Client: The target is a four helix bundle protein from Bacteroidota. Its sequence is: MASCRDLKKDINFLANQMIVECFSYMEYSPISNYENVLDILHDVEQLRINLLFKVNNPPENGSIKKYYKDIITEMYDMNIKLLEELNGLSEN

The starting minibinder, 94 residues long, is: SEEKQRRRQEAFLKLIAYFKIFIKAAKEEGMSGEDDATVFELSSKDQKVFILLAAGDDEMEDVVEEIVEKLKKGAKKLVKKGSKLAKALLKLLN

This is the structural model for those sequences.
């Protein structure tokens, strides 16, 4: 369970990197485009909250190893999806 | 603590909500691209607020207030243009 602290650190690190990417995008965009970026930023924070909740609240039954592996997979997959959504705004 | 973390998460989501209301008000008043920067300007300092909220730093209240003051300033400009939405935002920020 020492890895739970490491996983929490990774969850927060990726969220921070997404925050940086969102702000970088907004710095070069007109204010009228901020709404789409702010939606992504909201989803970044919501993902962080949900993942941290799962780390702290494992189910009473089932494989603990699989449970945490699934959280790690979700963390990477969802952050990649959010980054792709952000980059998709630039392909207008 | 969990309560402190919950307050930070709430502050983050509140700031996002306030920004979204501000952007909507700006769009309704025709702020599109040419003069947008004079209404509200993002900086690396503003980015730091959201990172500190996510990271759970202890200096949250002072940093959040700086962004709130920037939103108030921008909203006041939109109220002068007749924005009812910006007027409602000012009520929320106070």
């Amino acid at each position: 369970m020492a890895s739970c602290r490491d996983l929490k650190k990774d969850i927060n690190f990726l969220a921070n990197q997404m925050i940086v990417e969102c702000f970088s995008y907004m710095e070069y965009s007109p204010i009228s485009n901020y709404e789409n970026v702010l939606d992504i930023l909201h989803d970044v924070e919501q993902l962080r909250i949900n993942l941290l909740f799962k780390v702290n609240n494992p189910p009473e039954n089932g494989s603990i190893k699989k449970y945490y592996k699934d959280i790690i997979t979700e963390m990477y997959d969802m952050n990649i999806k959010l980054l792709e959504e952000l980059n998709g705004l630039s392909e207008n | 603590s969990e309560e402190k973390q919950r307050r930070r998460q709430e502050a983050f989501l509140k700031l996002i909500a306030y920004f979204k209301i501000f952007i909507k008000a700006a769009k309704e008043e025709g702020m599109s691209g040419e003069d947008d920067a004079t209404v509200f300007e993002l900086s690396s300092k503003d980015q730091k607020v959201f990172i500190l909220l996510a990271a759970g730093d202890d200096e949250m209240e002072d940093v959040v207030e700086e962004i709130v003051e920037k939103l108030k300033k921008g909203a006041k400009k939109l109220v002068k243009k007749g924005s009812k939405l910006a007027k409602a935002l000012l009520k929320l920020l106070n």

What is the site like?

Consultant: It is a helical surface where hydrophobic target residues such as F23, L38 and I49 lie among acidic ones such as E35, D39 and E45. The binder meets it with helices 1 and 2. All structures and outcomes here are computed, and only experiments could confirm them.

Client: What do F12N, S32Q and L42I do in the first round?

Consultant: They make it far inferior by the score, with no reliable placement on the target. In the start, binder F12 rests against target I19, L41 and E45, binder L42 meets target F23 and M26, and binder loop residue S32 has no lasting contact. Losing the aromatic ring is a plausible cause, though it is not isolated.

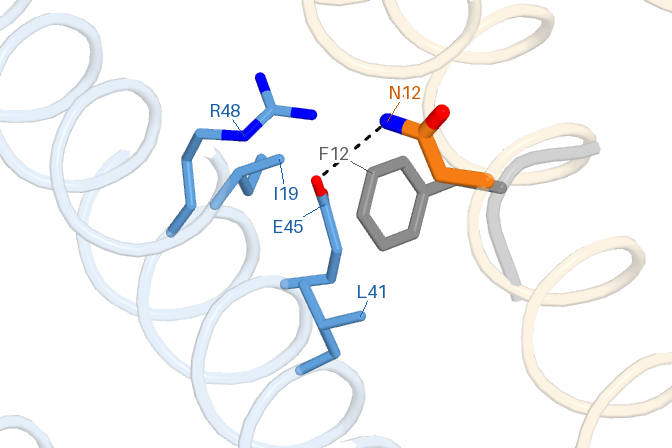
F12N beside target I19, L41, E45 and R48, with the old side chain gray, the new one orange and target residues blue. Here and below, any dashes link polar atoms that lie close in one sampled model; the description keeps to bonds found in a majority of the models.

Client: What about I23V, D36E and S43I?

Consultant: That variant is superior by the score and becomes the parent sequence, the basis for further edits and comparisons. On helix 2, I43 reaches target F23, M26 and Y34 where serine made no steady contact, while binder L42 loses its hold. The larger hydrophobic side chain probably suits this patch. Binder V23 keeps isoleucine's partners, and E36 grazes target I31.

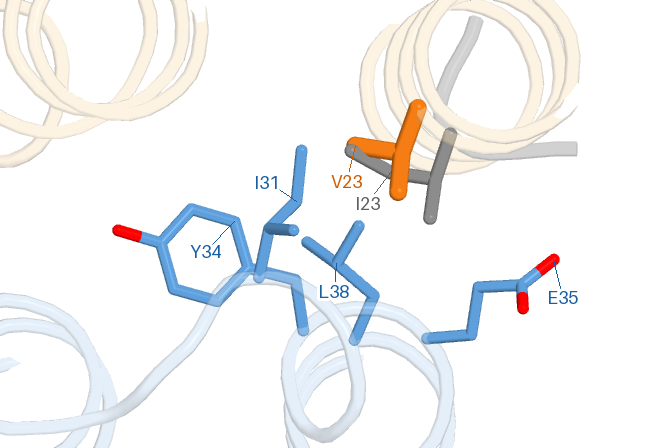
I23V with target I31, Y34, E35 and L38.

Client: And F40V with S44W, both on helix 2?

Consultant: By the score it is about level, so the parent sequence stays. Binder F40's packing against target E27 gives way to faint contacts, valine with target Y34 and tryptophan with target E27.

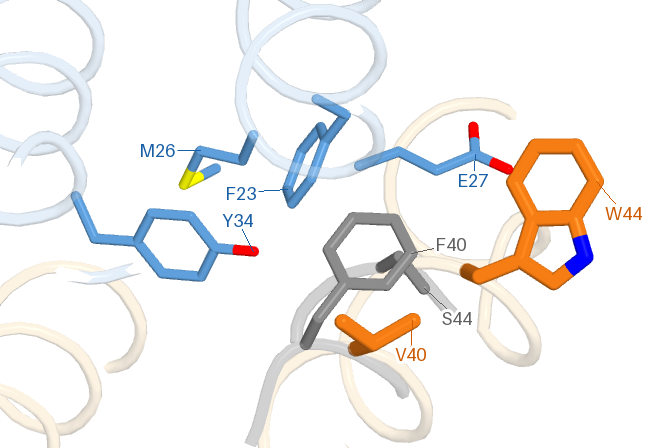
F40V and S44W near target F23, M26, E27 and Y34.

Client: How do F12G, K27E and F40I fare?

Consultant: The result is far inferior by the score, and no dependable complex emerges. Glycine removes the ring lying against target I19 and E45, glutamate puts a like charge where lysine paired with target E35, and isoleucine replaces the ring against target E27. Any of these could contribute.

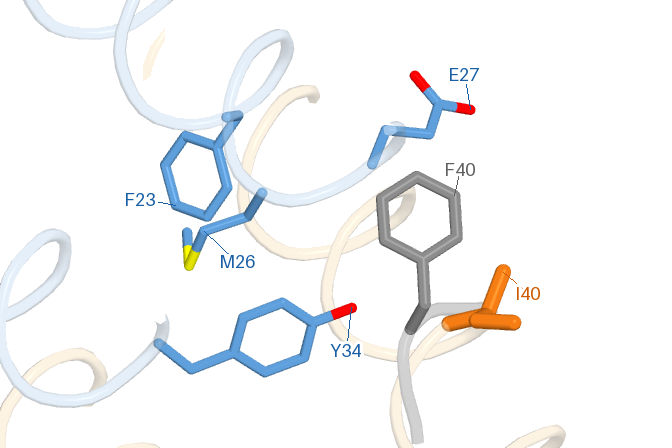
F40I near target F23, M26, E27 and Y34.

Client: What happens with L13F and Q47M?

Consultant: This pair is superior by the score and is carried forward. On helix 1, F13 keeps leucine's contacts with target H42 and E45 and adds I49, while binder M47 lies against target F23 as glutamine did. Extra hydrophobic coverage may help, although binder M31 and V39 lose contacts.

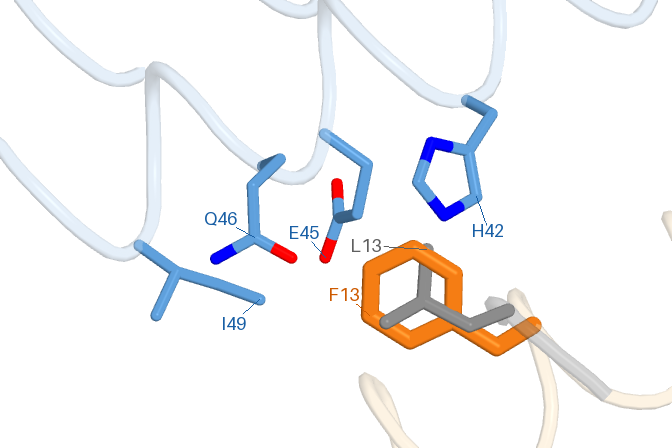
L13F with target H42, E45, Q46 and I49.

Client: And K24S, F40Y and I51R?

Consultant: Inferior by the score, so they are dropped. Binder S24 hydrogen bonds to target E35, and binder Y40 to the backbone of target F23. Binder R51 trades target F23 for V20, and its charge beside hydrophobic residues may outweigh those new bonds.

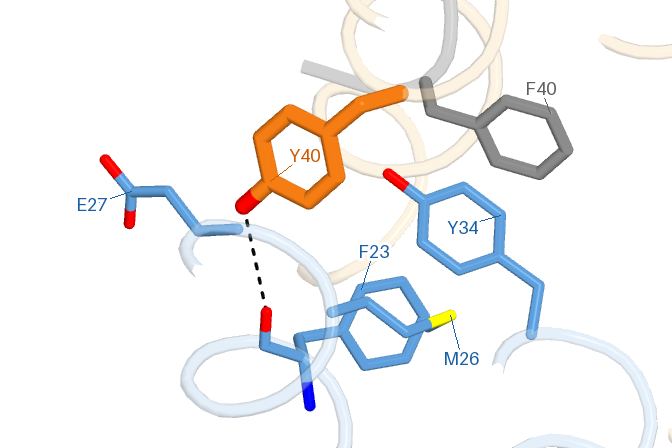
F40Y with target F23, M26, E27 and Y34.

Client: What comes of V23R, M47L and K48Q?

Consultant: A design far inferior by the score, with no trustworthy pose. In the parent sequence, V23 nestles against target I31, Y34 and E35, where arginine may be too long. Binder M47 and K48 both touch target F23, and K48Q removes the charge that paired with target E27.

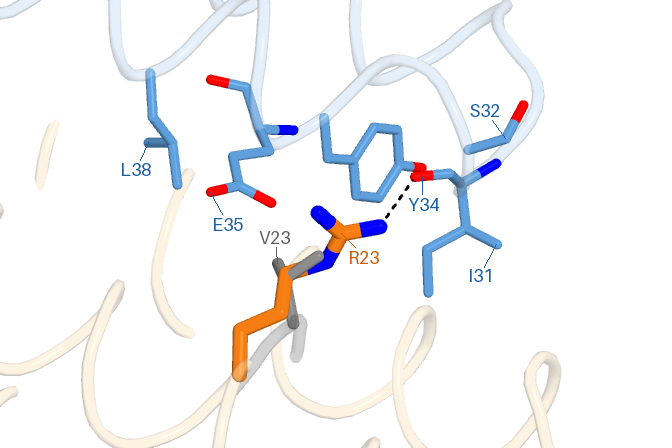
V23R near target I31, Y34, E35 and L38.

Client: How about S1Q, V23I and K27R?

Consultant: This round is inferior by the score. Binder position 1 stays off the target. Binder I23 loses valine's contact with target E35, while R27 keeps the salt bridge but loses target I31. Slightly bulkier side chains may fit this corner less well.

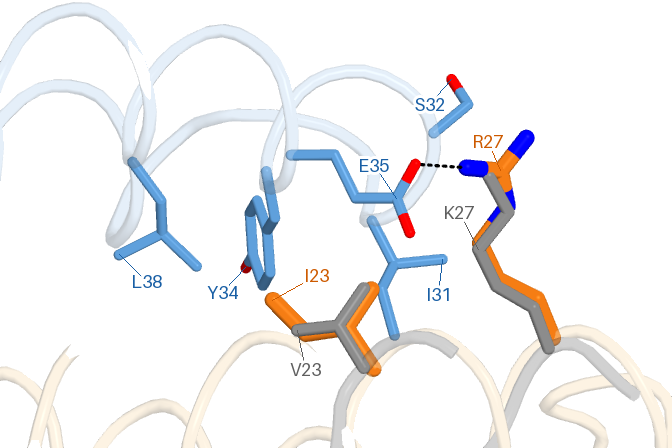
V23I and K27R with target I31, Y34, E35 and L38.

Client: And F13A together with V23I?

Consultant: It too is inferior by the score. Alanine gives up the ring's contacts with target H42, E45 and I49, and isoleucine this time misses target I31. Either loss could matter.

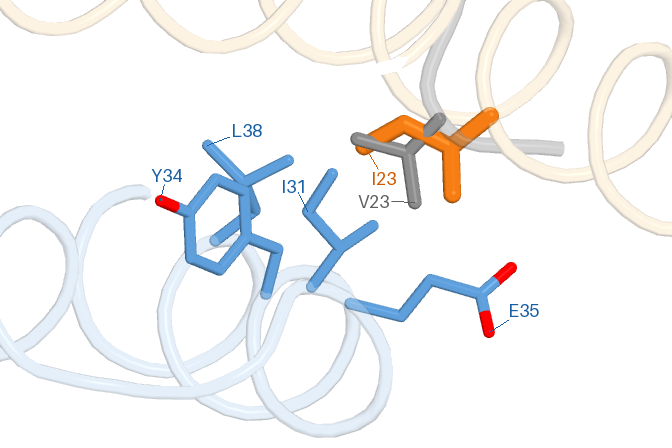
V23I with target I31, Y34, E35 and L38.

Client: What do Q5L, F19R and L52F give?

Consultant: They leave the design far inferior by the score, and its placement uncertain. Q5L removes a hydrogen bond to target R48, F19R puts a charge where the ring met target L38, and L52F enlarges a residue that only brushed target V20. Burying arginine against leucine is one possible cost.

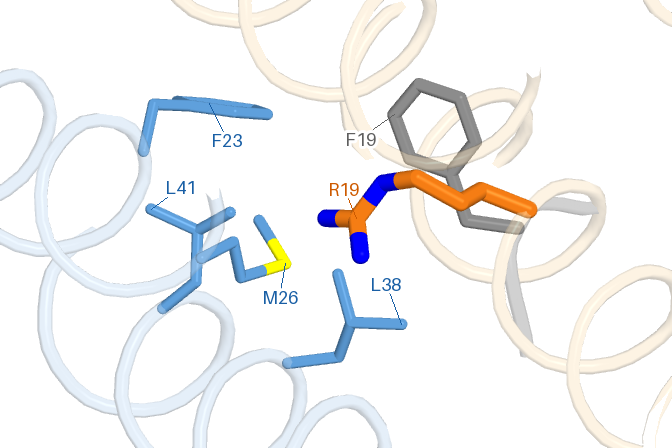
F19R, laid onto the parent sequence's pose, near target F23, M26, L38 and L41.

Client: What about F13L, D46L and M47Q?

Consultant: Far superior by the score, this becomes the parent sequence. On helix 2, L46 meets target F23, where aspartate had no steady contact. The pose shifts, binder L13 spans target H42, E45, Q46 and I49, and binder E2 pairs with target K8. Two edits are reversions, so only D46L separates this from the second round's design. Its advantage over that design probably comes from covering the aromatic ring with leucine.

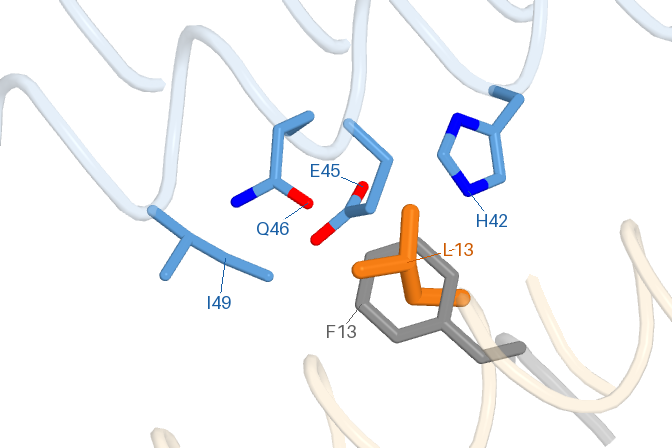
F13L with target H42, E45, Q46 and I49.

Client: And Q9H with F19I, on helix 1?

Consultant: The variant is superior by the score, and both edits are kept. Glutamine lay against target I49; histidine retains that, adds target R48 and hydrogen bonds to target E45. Binder I19 only skims target L38, where phenylalanine packed. Histidine looks the likelier contributor, but neither edit appears alone.

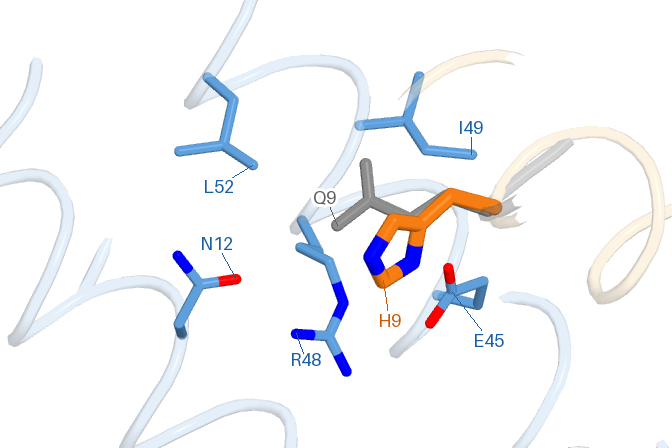
Q9H with target E45, R48, I49 and L52.

Client: How do L13Q, Q47K and I67Q compare?

Consultant: They are far inferior by the score. Binder Q13 bonds to the backbone of target H42 but loses target Q46 and I49. Binder K47 gains a salt bridge to target E27, evidently not enough. Position 67, on binder helix 3, is off the interface, so any effect there may involve folding.

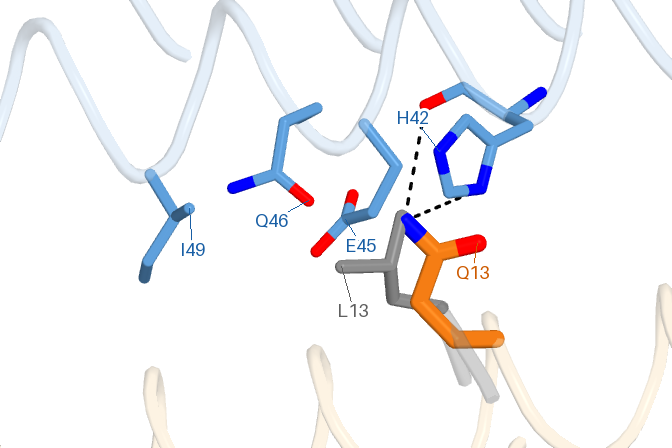
L13Q with target H42, E45, Q46 and I49.

Client: Suppose L13Q and Q47K come with K20R instead?

Consultant: Again the outcome is far inferior by the score, so the drop does not require I67Q. Binder R20 preserves the salt bridge with target D39 and adds a bond to the backbone of target L38. Binder Q13 loses the same packing and K47 again pairs with target E27, so suspicion falls on these shared edits.

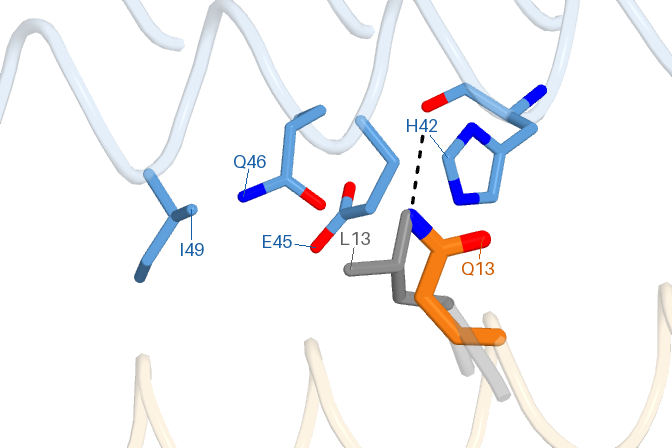
L13Q beside target H42, E45, Q46 and I49.

Client: What of I16F, I19Y and L46Y?

Consultant: That set is far inferior by the score and yields no convincing pose. Binder I16 fits against target L38, L41 and H42, binder I19 lies near target L38, and binder L46 covers target F23. Three aromatic replacements may overcrowd the interface.

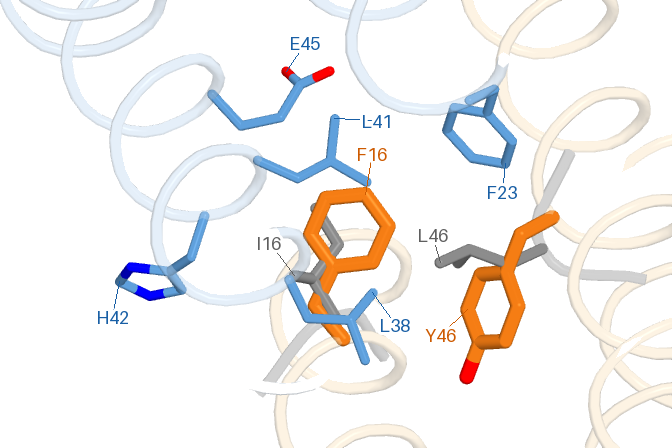
I16F and L46Y near target F23, L38, L41 and H42.

Client: And L13A with Q47H?

Consultant: The score is essentially unchanged, and the parent sequence stands. Alanine keeps only target E45, while histidine still meets target F23. New contacts from binder H9 and F12 may compensate. Lost packing alone therefore seems unable to explain the L13Q rounds.

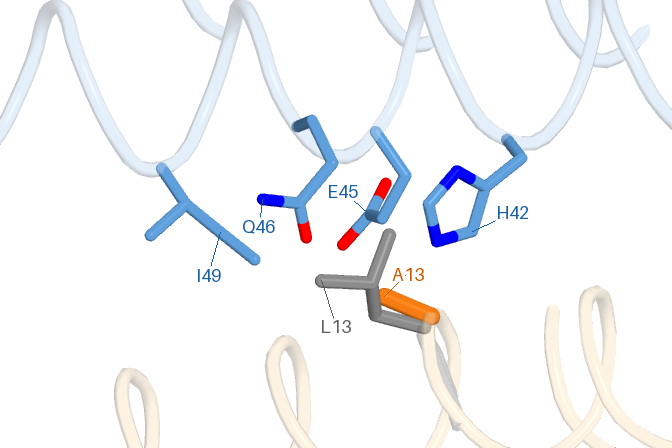
L13A with target H42, E45, Q46 and I49.

Client: How does a round with L13Q, F40N and M60D go?

Consultant: It comes out far inferior by the score. The pose shifts, and binder Q13 hydrogen bonds to target H42 and Q46 but loses I49. Binder N40 hardly reaches target I31 and Y34, which phenylalanine covered, and D60 on helix 3 stays off the target. Partly burying polar glutamine may cost more than its bonds repay, though other edits always accompany it.

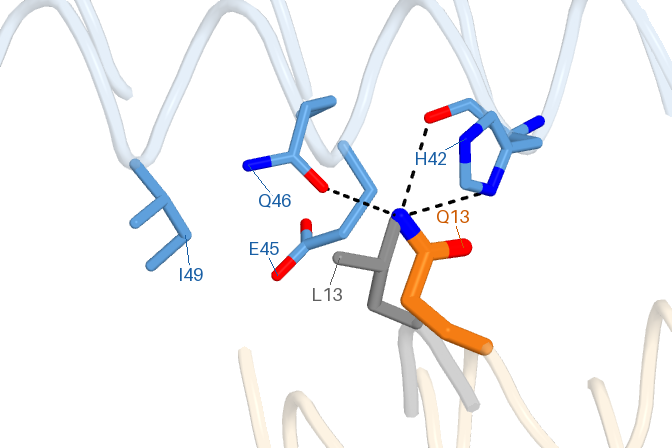
L13Q among target H42, E45, Q46 and I49.

Client: What about E10F, K27R and L46I?

Consultant: They roughly tie with the parent sequence by the score and are not kept. Binder F10 firms up a faint contact with target I49, R27 maintains the salt bridge to target E35, and I46 still meets target F23, though binder I43 loses that contact.

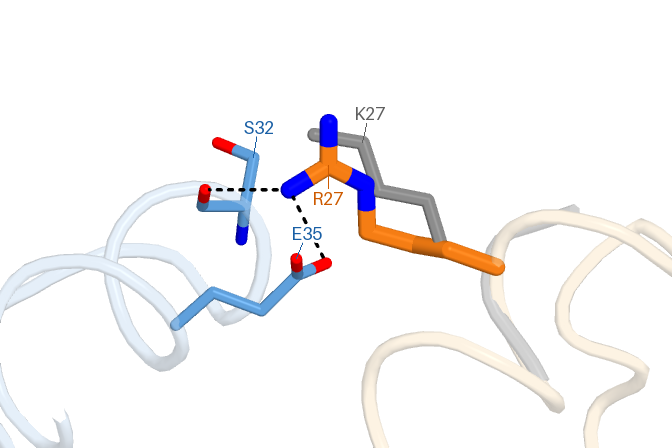
K27R with target S32 and E35.

Client: Which design ranks highest overall?

Consultant: The one carrying Q9H, F19I, I23V, D36E, S43I and D46L, far superior to the start by the score and with a confidently predicted interface. Its sequence is: SEEKQRRRHEAFLKLIAYIKIFVKAAKEEGMSGEDEATVFELISKLQKVFILLAAGDDEMEDVVEEIVEKLKKGAKKLVKKGSKLAKALLKLLN

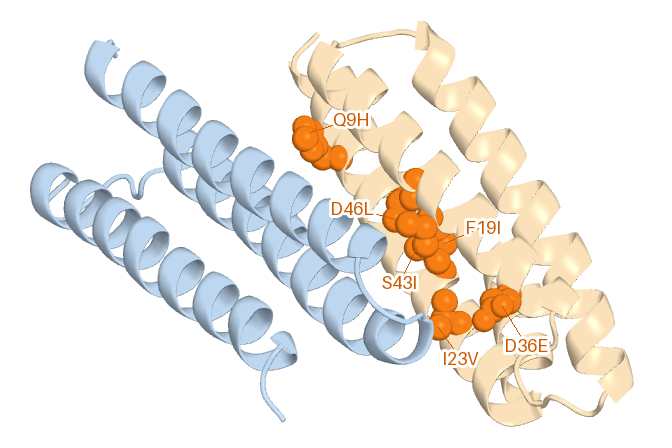
The whole final complex, with the target pale blue, the binder pale orange and side chains that differ from the start as orange spheres.

Client: So what does this target want from a binder?

Consultant: The predictions favor hydrophobic side chains around target F23, supplied by binder I43, L46 and F50, with binder F40 against target I31 and Y34. Along binder helix 1, they favor aromatic F12, aliphatic L13 and I16, and compact V23. Polar partners complete the modelled interface: binder H9 bonds to target E45, and positive charges at binder 20 and 27 pair with target D39 and E35.

They disfavor variants that strip the ring from binder position 12, put glutamine at 13, place arginine at 19 or 23, reverse the charge at 27, or crowd aromatics into 16, 19 and 46. Each of those warnings rests on edits made in combination.